The binder here is a nanobody of 125 residues, and its target is bacterial ribonuclease Z, an enzyme that trims the 3' ends of transfer RNA precursors. Both chains are numbered sequentially from their first residue, so the nanobody numbers follow no antibody scheme.

Target sequence: MQVHFIGSGDAFGSGGRFNTCFHLSGREANFLIDCGASSLIALRQQQIDLNAIQSILVTHFHADHFGGLPFFMLDAQFHSRRTAPLTVAGPAGIEDRYRQLTELMFPGSSATTPRFPLHFIELVAGAGQQVGALEVDAFEVNHGNAGGPFHGYRVTVEGRTIAYTGDTEWTDSLVDLARDTDLFIAEAYFHEKRVKLHLDHASLTANLGRLEARRIVLTHMSPDMIGRPLAPPFEAARDGLRIAL

Starting nanobody: QVQLVESGGGSVQAGGSLRLSCAASGRTFSDYIYAWFRQAPGKERENVAVISPDGDDTYYAESVKGRFTISRDNAKNTVYLQMNSLKPEDTAVYYCAALEIRKDGDQYYILGFYWGQGTQVTVSS

Computed backbone of the complex, before any changes:
Amino acid sequence: MQVHFIGSGDAFGSGGRFNTCFHLSGREANFLIDCGASSLIALRQQQIDLNAIQSILVTHFHADHFGGLPFFMLDAQFHSRRTAPLTVAGPAGIEDRYRQLTELMFPGSSATTPRFPLHFIELVAGAGQQVGALEVDAFEVNHGNAGGPFHGYRVTVEGRTIAYTGDTEWTDSLVDLARDTDLFIAEAYFHEKRVKLHLDHASLTANLGRLEARRIVLTHMSPDMIGRPLAPPFEAARDGLRIAL
Amino acid sequence: QVQLVESGGGSVQAGGSLRLSCAASGRTFSDYIYAWFRQAPGKERENVAVISPDGDDTYYAESVKGRFTISRDNAKNTVYLQMNSLKPEDTAVYYCAALEIRKDGDQYYILGFYWGQGTQVTVSS
């Protein structure tokens, strides 16, 4: 399994980083976790074969996590001329939210029949949900009340387990999310400052003994966080980072 | 498995100094990241300082920067926390922690976490 950080940034372009998008690939698996507003540009820059992506997991309905879907689909329809099936999985309402977003950004697009099979799966908080070859455990996280439901994901595929917090303040469900993972990807928006609805490096460090993951990579950083020293064993994400599992 | 034993705790007046020690026994000392944590009554446990296996990289919480120093002596299998300019808000139980790692280049693979039993530090005004 390879985990490729296509975009490691926040909603504001901090550090010139692209919006959240993780590309995960193995012998058979090929999927994204999130597809933010700038993610298609970043995927092109990394020369990712877009038609080989089988599924996209969406954590929540904020533009820096799902706002790239209209661009991804427009490319698939008219530029890359996709024929392979695609599954988009996310919180309750994923299909309706996508269709509203696409129609708003590209008027008339909702009347277009995709040239490829397009499927939607609603993920609910709970274990053992299937998205193709993926076993997905969805965790409810705390990111407010607009643009939800808000999910963290634990994905088991090809003998590896990868978890991503999504956007959230510290919540004890993150302990279960991280447990026995090969890779735990966590938001660390500020270095020491605690703000409502976002994780910070200090909160993660204080809970380090409860995060039972083999590797911990921090992402979604504000300007305060970018380039700051990390407590070992934390690693900093960056655009283009590749992790072999 | 590693065993961790803290010592050097006690009572001190504000402005004073204490040196905590953490004796590690078991596996090779150099295969571990060491850290100090503390927990005040009614508060969550917080990280104080972290030191890399070779001792070249250290991290300090902002509340203790410039006052506390973490160090390690690989020959004695011991980790230290030198605490200077102590304040009443430094009063807590202090815990030594060891993170067993495997290093691959600049990256750490975490294999296990181990905790000491803690030592009390009390700073009176």
């Amino acid at each position: 399994m390879q985990v490729h950080f296509i975009g490691s940034g926040d909603a504001f372009g901090s550090g010139g980083r692209f919006n959240t998008c993780f590309h995960l690939s193995g012998r058979e698996a090929n999927f994204l976790i999130d597809c933010g507003a700038s993610s298609l540009i970043a995927l092109r820059q990394q020369q990712i074969d877009l038609n080989a992506i089988q599924s996209i997991l969406v954590t929540h309905f904020h533009a820096d996590h799902f706002g790239g879907l209209p661009f991804f689909m427009l490319d698939a329809q008219f530029h890359s001329r996709r024929t392979a099936p695609l599954t988009v999985a996310g919180p309750a309402g994923i299909e309706d939210r996508y269709r509203q977003l696409t129609e708003l950004m590209f008027p008339g697009s909702s009347a277009t029949t995709p040239r490829f099979p397009l499927h939607f799966i609603e993920l609910v908080a709970g274990a053992g949900q299937q998205v193709g070859a993926l076993e997905v455990d969805a965790f409810e996280v705390n990111h407010g009340n607009a643009g939800g439901p808000f999910h963290g994901y634990r994905v088991t595929v090809e003998g590896r387990t990868i978890a991503y917090t999504g956007d959230t303040e510290w919540t004890d469900s993150l302990v279960d999310l991280a447990r026995d993972t090969d890779l735990f990807i966590a938001e660390a928006y500020f270095h020491e400052k605690r703000v409502k609805l976002h994780l910070d490096h200090a909160s993660l460090t204080a809970n380090l003994g409860r995060l039972e993951a083999r590797r911990i990579v921090l992402t979604h950083m504000s300007p305060d966080m970018i380039g700051r020293p990390l407590a070992p064993p934390f690693e900093a994400a960056r655009d283009g980072l590749r992790i072999a599992l | 498995q590693v065993q961790l034993v803290e010592s050097g705790g006690g009572s001190v007046q504000a402005g004073g100094s204490l040196r905590l020690s953490c004796a590690a026994s078991g596996r090779t000392f150099s295969d571990y990241i060491y850290a100090w944590f503390r927990q005040a009554p009614g508060k969550e446990r917080e990280n104080v300082a972290v030191i890399s296996p070779d001792g070249d990289d250290t991290y300090y919480a902002e509340s203790v920067k410039g006052r506390f120093t973490i160090s390690r002596d690989n020959a004695k299998n011991t980790v230290y926390l030198q605490m200077n300019s102590l304040k009443p808000e430094d009063t807590a139980v202090y815990y030594c922690a060891a993170l067993e790692i495997r290093k691959d280049g600049d990256q750490y693979y975490i294999l296990g976490f181990y905790w000491g039993q803690g030592t009390q530090v009390t700073v009176s005004s």

All structures and outcomes here are computed from models and their interface scores; none has been measured at the bench.

In its modelled pose, the starting design sits against a patch of the target that mixes greasy and charged residues. On one side, the binder's Ile33 (CDR1), Val50 (CDR2), Leu99 and Tyr108 (both CDR3) rest against the target's Pro232 and Pro233. On another, Phe37 and Asn47 from the framework and Phe113 from CDR3 cover the helix residues Thr205, Ala206, Leu208 and Gly209. Tyr59 (CDR2) lies over His201, Thr205 and Ala231 and hydrogen-bonds to Glu192, which Glu62 also touches. Late in CDR3, Gln107 and Tyr109 both hydrogen-bond to Arg215, and Gln107 also touches Glu235. Ile110 lies against Arg214, Ile216 and Pro233, with a backbone-to-backbone hydrogen bond to Arg214.

Each round tries one mutation on the best design so far, the incumbent. A mutation that is predicted to improve on the incumbent is kept; otherwise the incumbent stays.

Round 1. Gln107 sits in the second half of CDR3. What does Gln107 to Pro do, trading a polar side chain for a compact ring?

Prediction: the mutation is predicted to leave binding essentially unchanged, so the incumbent stays. Gln107 hydrogen-bonds to the target's Arg215 and touches Glu235. Pro107 still lies against both residues but loses the hydrogen bond. That bond may therefore contribute little here.

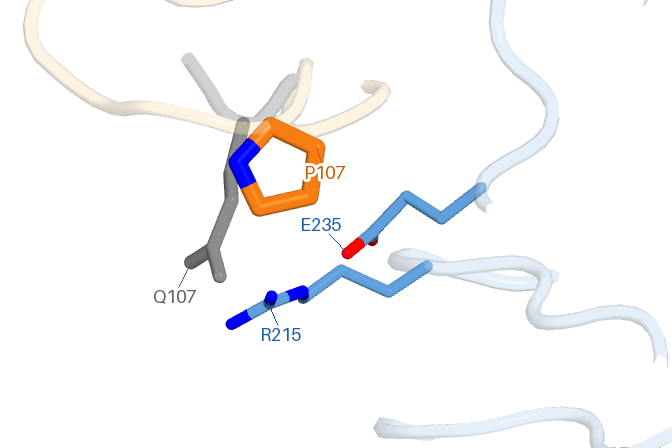
Gln107 to Pro in close-up, with the old side chain in gray, the new one in orange, and the target's Arg215 and Glu235 in blue. The close-ups each come from a single predicted structure, whose polar contacts are dashed; some don't hold up in repeat predictions, and the text doesn't count them.

Round 2. Two positions along the same loop is Tyr109. What follows from Tyr109 to Ser, which swaps a large aromatic side chain for a very small polar one?

Prediction: neither a boost nor a loss in binding is predicted, and the incumbent stays. Tyr109 lies on Arg215 and hydrogen-bonds to it, while Ser109 only grazes Arg214 and Arg215. Since so much contact disappears at no predicted cost, the tyrosine is probably not doing much for the interface.

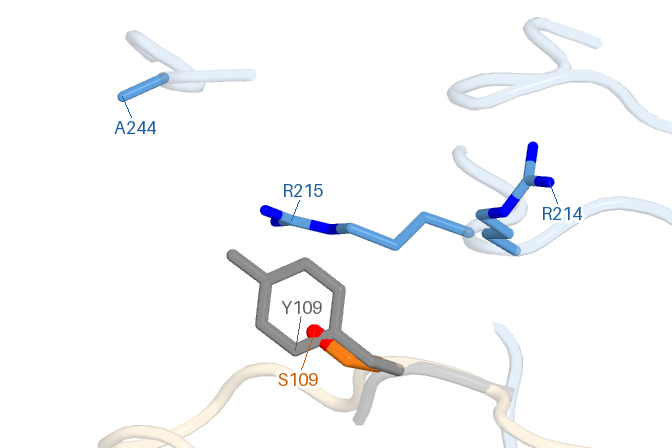
Tyr109 to Ser in close-up, with the target's Arg214, Arg215 and Ala244.

Round 3. Leu99 stands near the start of CDR3. How does the design respond to Leu99 to Glu, which puts a negative charge where there was a greasy side chain?

Prediction: the mutation is predicted to diminish binding strongly, and the incumbent stays. Leu99 rests on the target's Pro233, and the model finds no reliable placement for the glutamate variant. A likely reason is that a charged group gains nothing from a nonpolar proline that could repay it for leaving water.

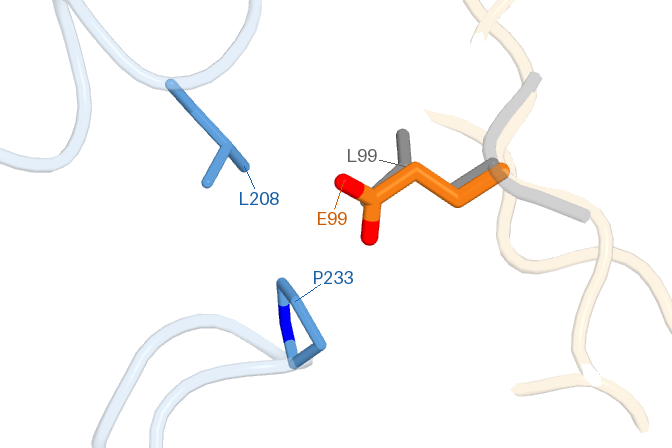
Leu99 to Glu in close-up, the variant laid onto the earlier design's pose, with the target's Leu208 and Pro233.

Round 4. Leu111 is also in CDR3, next to Ile110. What does Leu111 to Pro do?

Prediction: a large loss of binding is predicted, and the incumbent stays. Leu111 has no steady contact with the target, so lost contacts cannot explain the result, and the variant has no dependable pose to examine. Proline is rigid, and it may disturb the shape of the loop, but that is only a possibility.

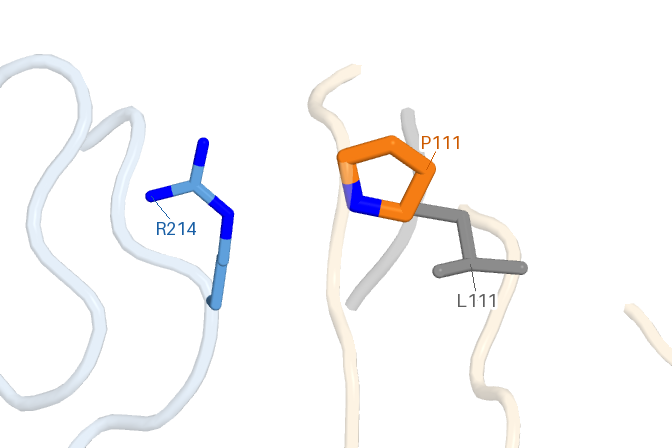
Leu111 to Pro in close-up, with the target's Arg214.

Round 5. Ile110 lies between the two tyrosines' end of CDR3 and Leu111. Does Ile110 to Asp, a greasy side chain exchanged for a small acidic one, help or hurt?

Prediction: it is predicted to diminish binding by a wide margin, leaving the incumbent in place. Ile110 touches Arg214, Ile216 and Pro233 on the target and shares a backbone hydrogen bond with Arg214. The aspartate variant yields no pose worth trusting. Although an acid might look like a partner for Arg214, its charge probably suits the nonpolar Ile216 and Pro233 poorly.

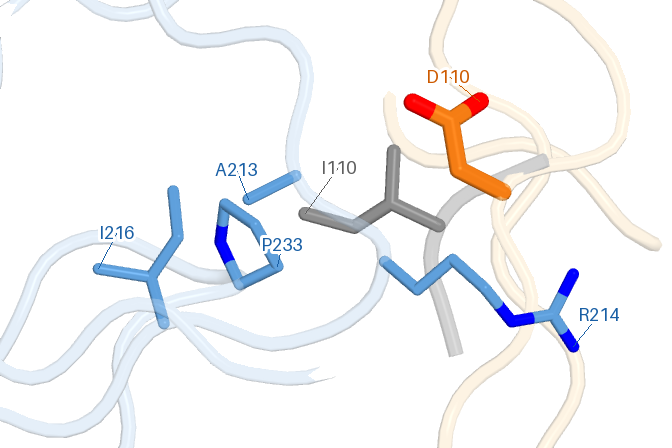
Ile110 to Asp in close-up, the variant laid onto the earlier design's pose, with the target's Ala213, Arg214, Ile216 and Pro233.

Round 6. Tyr109 comes up again. What does Tyr109 to Ile do, replacing the aromatic ring and its hydroxyl with a branched, purely nonpolar side chain?

Prediction: this mutation is predicted to boost binding plainly, and the design carrying Ile109 becomes the incumbent. The hydrogen bond from Tyr109 to Arg215 is gone, but Ile109 lies against both Arg214 and Arg215. The gain may come from nonpolar contact with the carbon-rich stretches of the two arginine side chains, something the small serine could not supply.

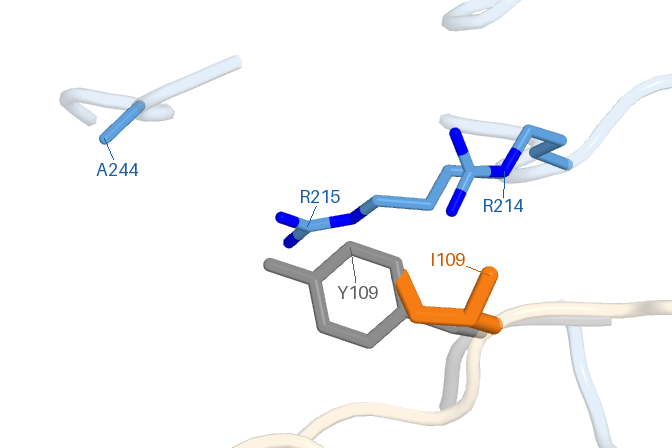
Tyr109 to Ile in close-up, with the target's Arg214, Arg215 and Ala244.

Round 7. Ile33 is the CDR1 residue at the interface. What happens with Ile33 to Arg, a long, positively charged replacement?

Prediction: binding is predicted to diminish sharply, and the incumbent stays. Ile33 nestles against the target's Pro232 and Pro233, whereas the arginine variant cannot be placed with any confidence. Those prolines offer no opposite charge, so the likely problem is a charged group in a greasy spot.

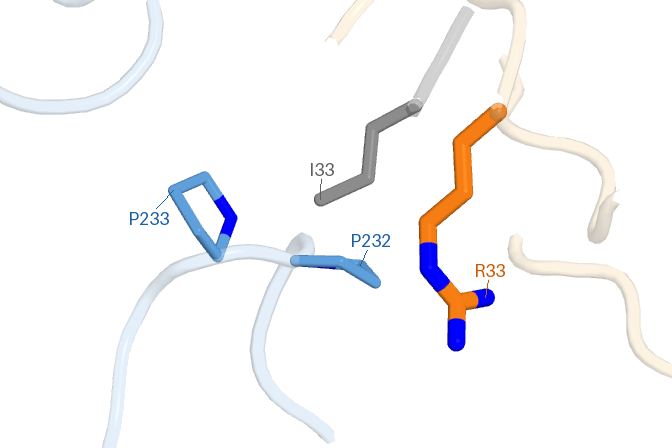
Ile33 to Arg in close-up, with the target's Pro232 and Pro233.

Round 8. Back at position 107, what does Gln107 to Glu do, keeping the size but adding a negative charge?

Prediction: the change is predicted to make no real difference to binding, and the incumbent stays. Gln107 touches Arg215 and Glu235; Glu107 forms a salt bridge with Arg215 but loses its contact with Glu235. Elsewhere, Tyr108 gains a backbone hydrogen bond to Glu235, and Glu62 now sits close to the like-charged Glu192. The attraction to Arg215 may be offset by the added negative charge in a region that already holds Glu235.

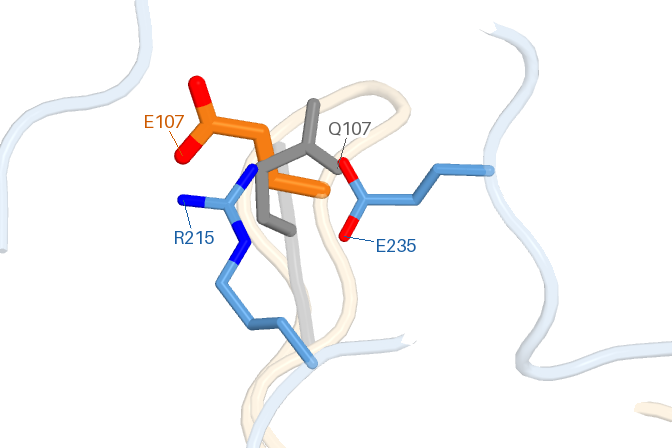
Gln107 to Glu in close-up, with the target's Arg215 and Glu235.

Round 9. Tyr59 is in CDR2. What is the effect of Tyr59 to Ile, which removes both the ring and the hydroxyl?

Prediction: it is predicted to diminish binding plainly, so the incumbent stays. Tyr59 hydrogen-bonds to the target's Glu192 and covers His201 and Ala231. Ile59 keeps the latter two and adds Leu230, but its side chain cannot hydrogen-bond. Glu62 also trades its contact with Glu192 for an uneasy closeness of like charges. The lost polar partner for Glu192 is a reasonable explanation.

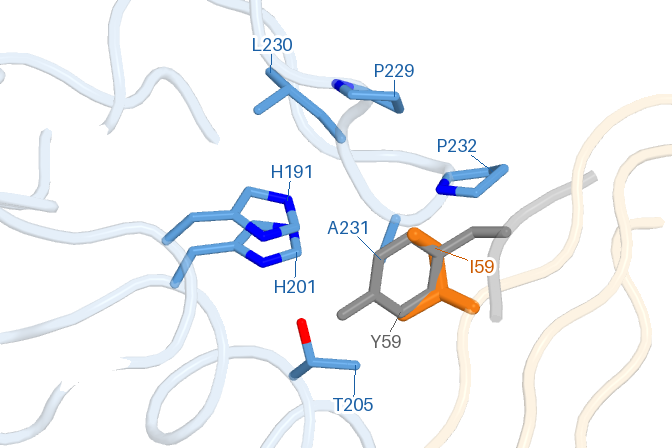
Tyr59 to Ile in close-up, with the target's His191, His201, Thr205, Pro229, Leu230, Ala231 and Pro232.

Round 10. Would a differently branched side chain at the same place fare otherwise, as in Tyr59 to Leu?

Prediction: this one is predicted to diminish binding heavily, and the incumbent stays. Leu59 still reaches His201 and Ala231 but, like isoleucine, loses the hydrogen bond to Glu192. Lys65 forms a new salt bridge with Glu192, while Phe37 loses Ala206 and Phe113 loses Leu208. The missing hydrogen bond again fits the result, though the shifts elsewhere may matter as much.

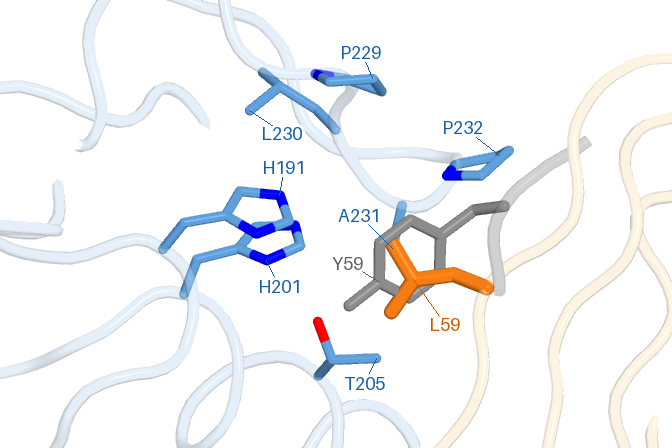
Tyr59 to Leu in close-up, with the target's His191, His201, Thr205, Pro229, Leu230, Ala231 and Pro232.

Round 11. Phe113 closes the CDR3 side of the interface. What does Phe113 to Trp do, exchanging one aromatic side chain for a larger one?

Prediction: binding is predicted to get a plain boost, and the design with Ile109 and Trp113 is the new incumbent. Both side chains cover the target's Leu208 and Gly209. Around them, Asn47 gains contact with Ala206 and a backbone-to-backbone hydrogen bond to it, and Phe37 moves from Ala206 to Gly209. The larger aromatic surface probably helps, along with this resettling.

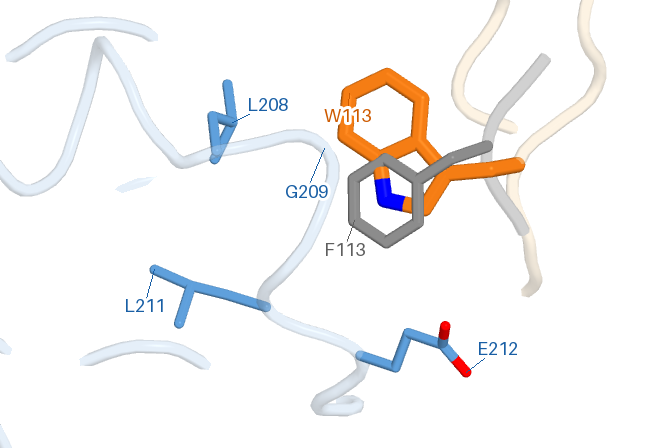
Phe113 to Trp in close-up, with the target's Leu208, Gly209, Leu211 and Glu212.

Round 12. Asp104 is in the middle of CDR3. What does Asp104 to Glu do, lengthening the side chain while keeping its charge?

Prediction: no meaningful change in binding is predicted, and the incumbent stays. Neither the aspartate nor the glutamate has a steady contact with the target, which fits the flat result.

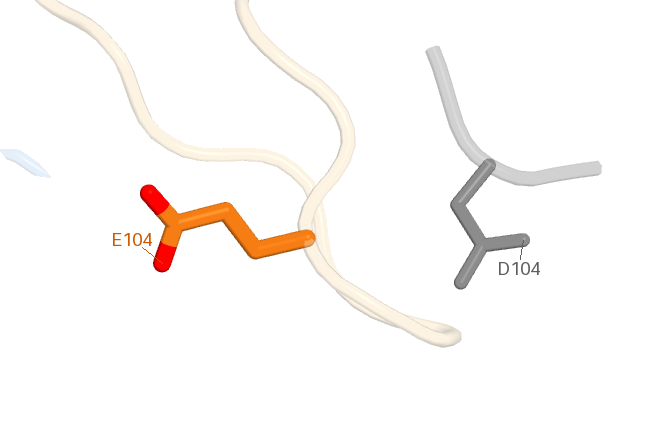
Asp104 to Glu in close-up, the old binder laid onto the new pose, with no target residue close enough to be drawn.

Round 13. Ser52 is a small CDR2 residue. How does Ser52 to Val, a bulkier and nonpolar choice, turn out?

Prediction: it is predicted to diminish binding severely, and the incumbent stays. Ser52 only brushes the target's Pro232. Val52 settles firmly against it, and Tyr108 gains a backbone hydrogen bond to Glu235, yet Val50 loses its own contact with Pro232. The extra bulk may be displacing a neighbor, but the contacts alone do not account for so large a drop.

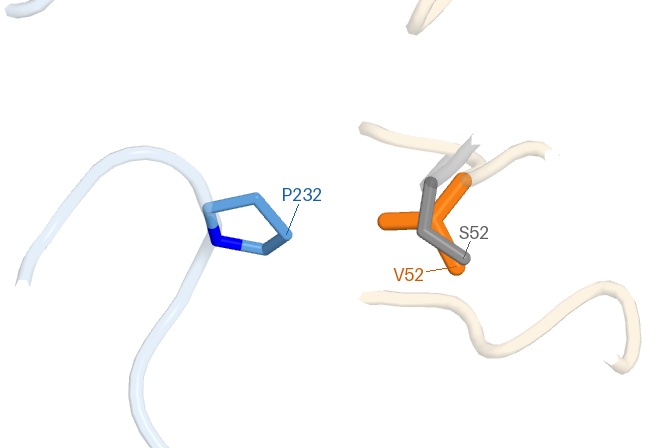
Ser52 to Val in close-up, with the target's Pro232.

Round 14. What if position 52 becomes acidic instead, with Ser52 to Glu?

Prediction: another large loss of binding is predicted, and the incumbent stays. The light touch of Ser52 on Pro232 gives way to a variant with no believable pose. Glutamate, like valine, is larger than serine, so limited room is a plausible common cause.

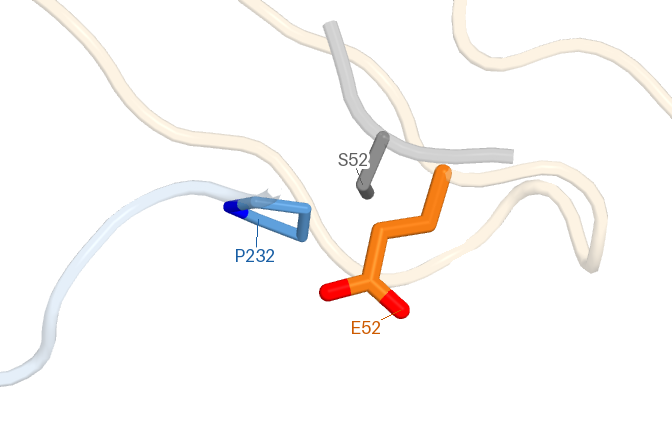
Ser52 to Glu in close-up, with the target's Pro232.

Round 15. At Ile110, can a large aromatic side chain do the job, as in Ile110 to Tyr?

Prediction: the mutation is predicted to diminish binding greatly, and the incumbent stays. Ile110 contacts Arg214, Ile216 and Pro233 and keeps its backbone hydrogen bond to Arg214, while the tyrosine variant cannot be docked convincingly. Tyrosine is much larger than isoleucine and probably does not fit.

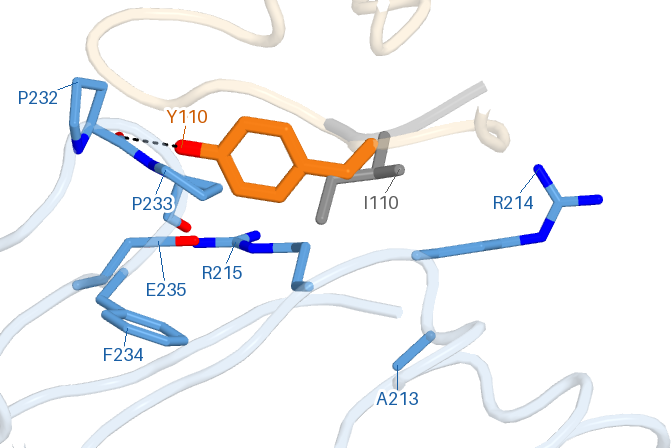
Ile110 to Tyr in close-up, with the target's Ala213, Arg214, Arg215, Pro232, Pro233, Phe234 and Glu235.

Round 16. Position 107 returns once more. What does Gln107 to Gly do, removing the side chain altogether?

Prediction: the mutation is predicted to boost binding plainly, and it joins Ile109 and Trp113 in the incumbent. Gln107 hydrogen-bonds to Arg215 and touches Glu235; Gly107 scarcely meets either. Instead, Asp104 now reaches Arg215, with a salt bridge and a backbone hydrogen bond, though Ile110 loses Ile216. The likely gain is the pairing of opposite charges between Asp104 and Arg215.

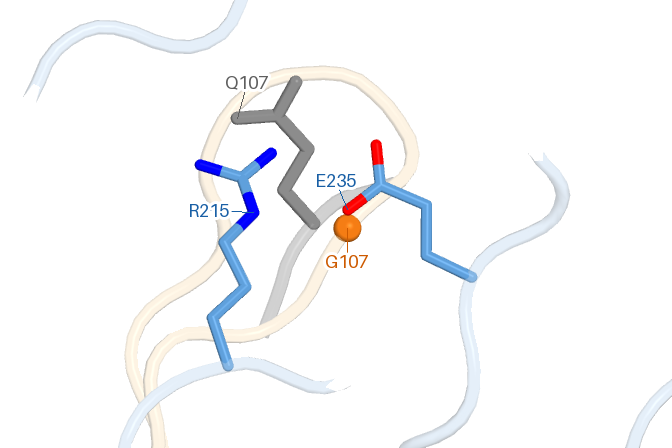
Gln107 to Gly in close-up, with the target's Arg215 and Glu235.

The best design overall carries Tyr109 to Ile, Phe113 to Trp and Gln107 to Gly, and its predicted binding is far stronger than that of the starting nanobody.

Final nanobody: QVQLVESGGGSVQAGGSLRLSCAASGRTFSDYIYAWFRQAPGKERENVAVISPDGDDTYYAESVKGRFTISRDNAKNTVYLQMNSLKPEDTAVYYCAALEIRKDGDGYIILGWYWGQGTQVTVSS

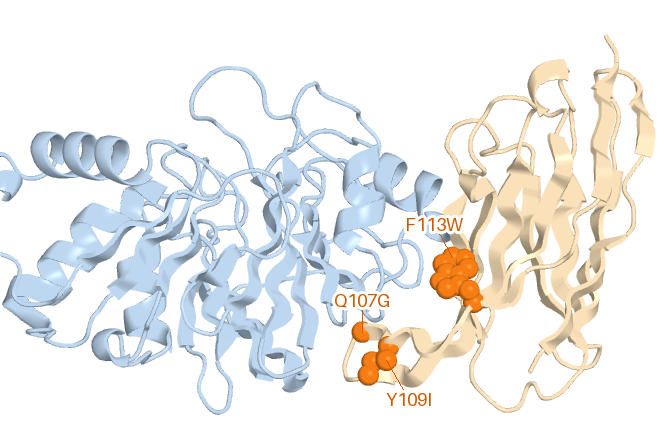
The whole final complex, with the target in pale blue, the binder in pale orange, and the side chains that differ from the start as orange spheres.

What does this target want from a binder? Around Pro232 and Pro233, the predictions favor nonpolar side chains at 33 and 99, and they count strongly against the charged ones tried there. Position 110 favors isoleucine, since both a small acid and a bulky tyrosine are predicted to fail. Position 52 favors a small serine over valine or glutamate, even though serine itself makes little contact.

Over the helix, a broad aromatic residue at 113 is favored against Leu208 and Gly209, with tryptophan ahead of phenylalanine. At 59, tyrosine is favored over isoleucine and leucine. Its hydrogen bond to Glu192 may be part of the reason, but that bond does not appear in the final model, so the ring's contacts with His201, Thr205 and Ala231 may count too.

Near the arginines, isoleucine at 109 is favored over tyrosine and serine. Arg215 appears to welcome a negative partner, but placement matters: glutamate at 107 brings no predicted gain, whereas glycine there accompanies Asp104 reaching the arginine. Proline at 111 is best avoided, even though the contacts do not say why.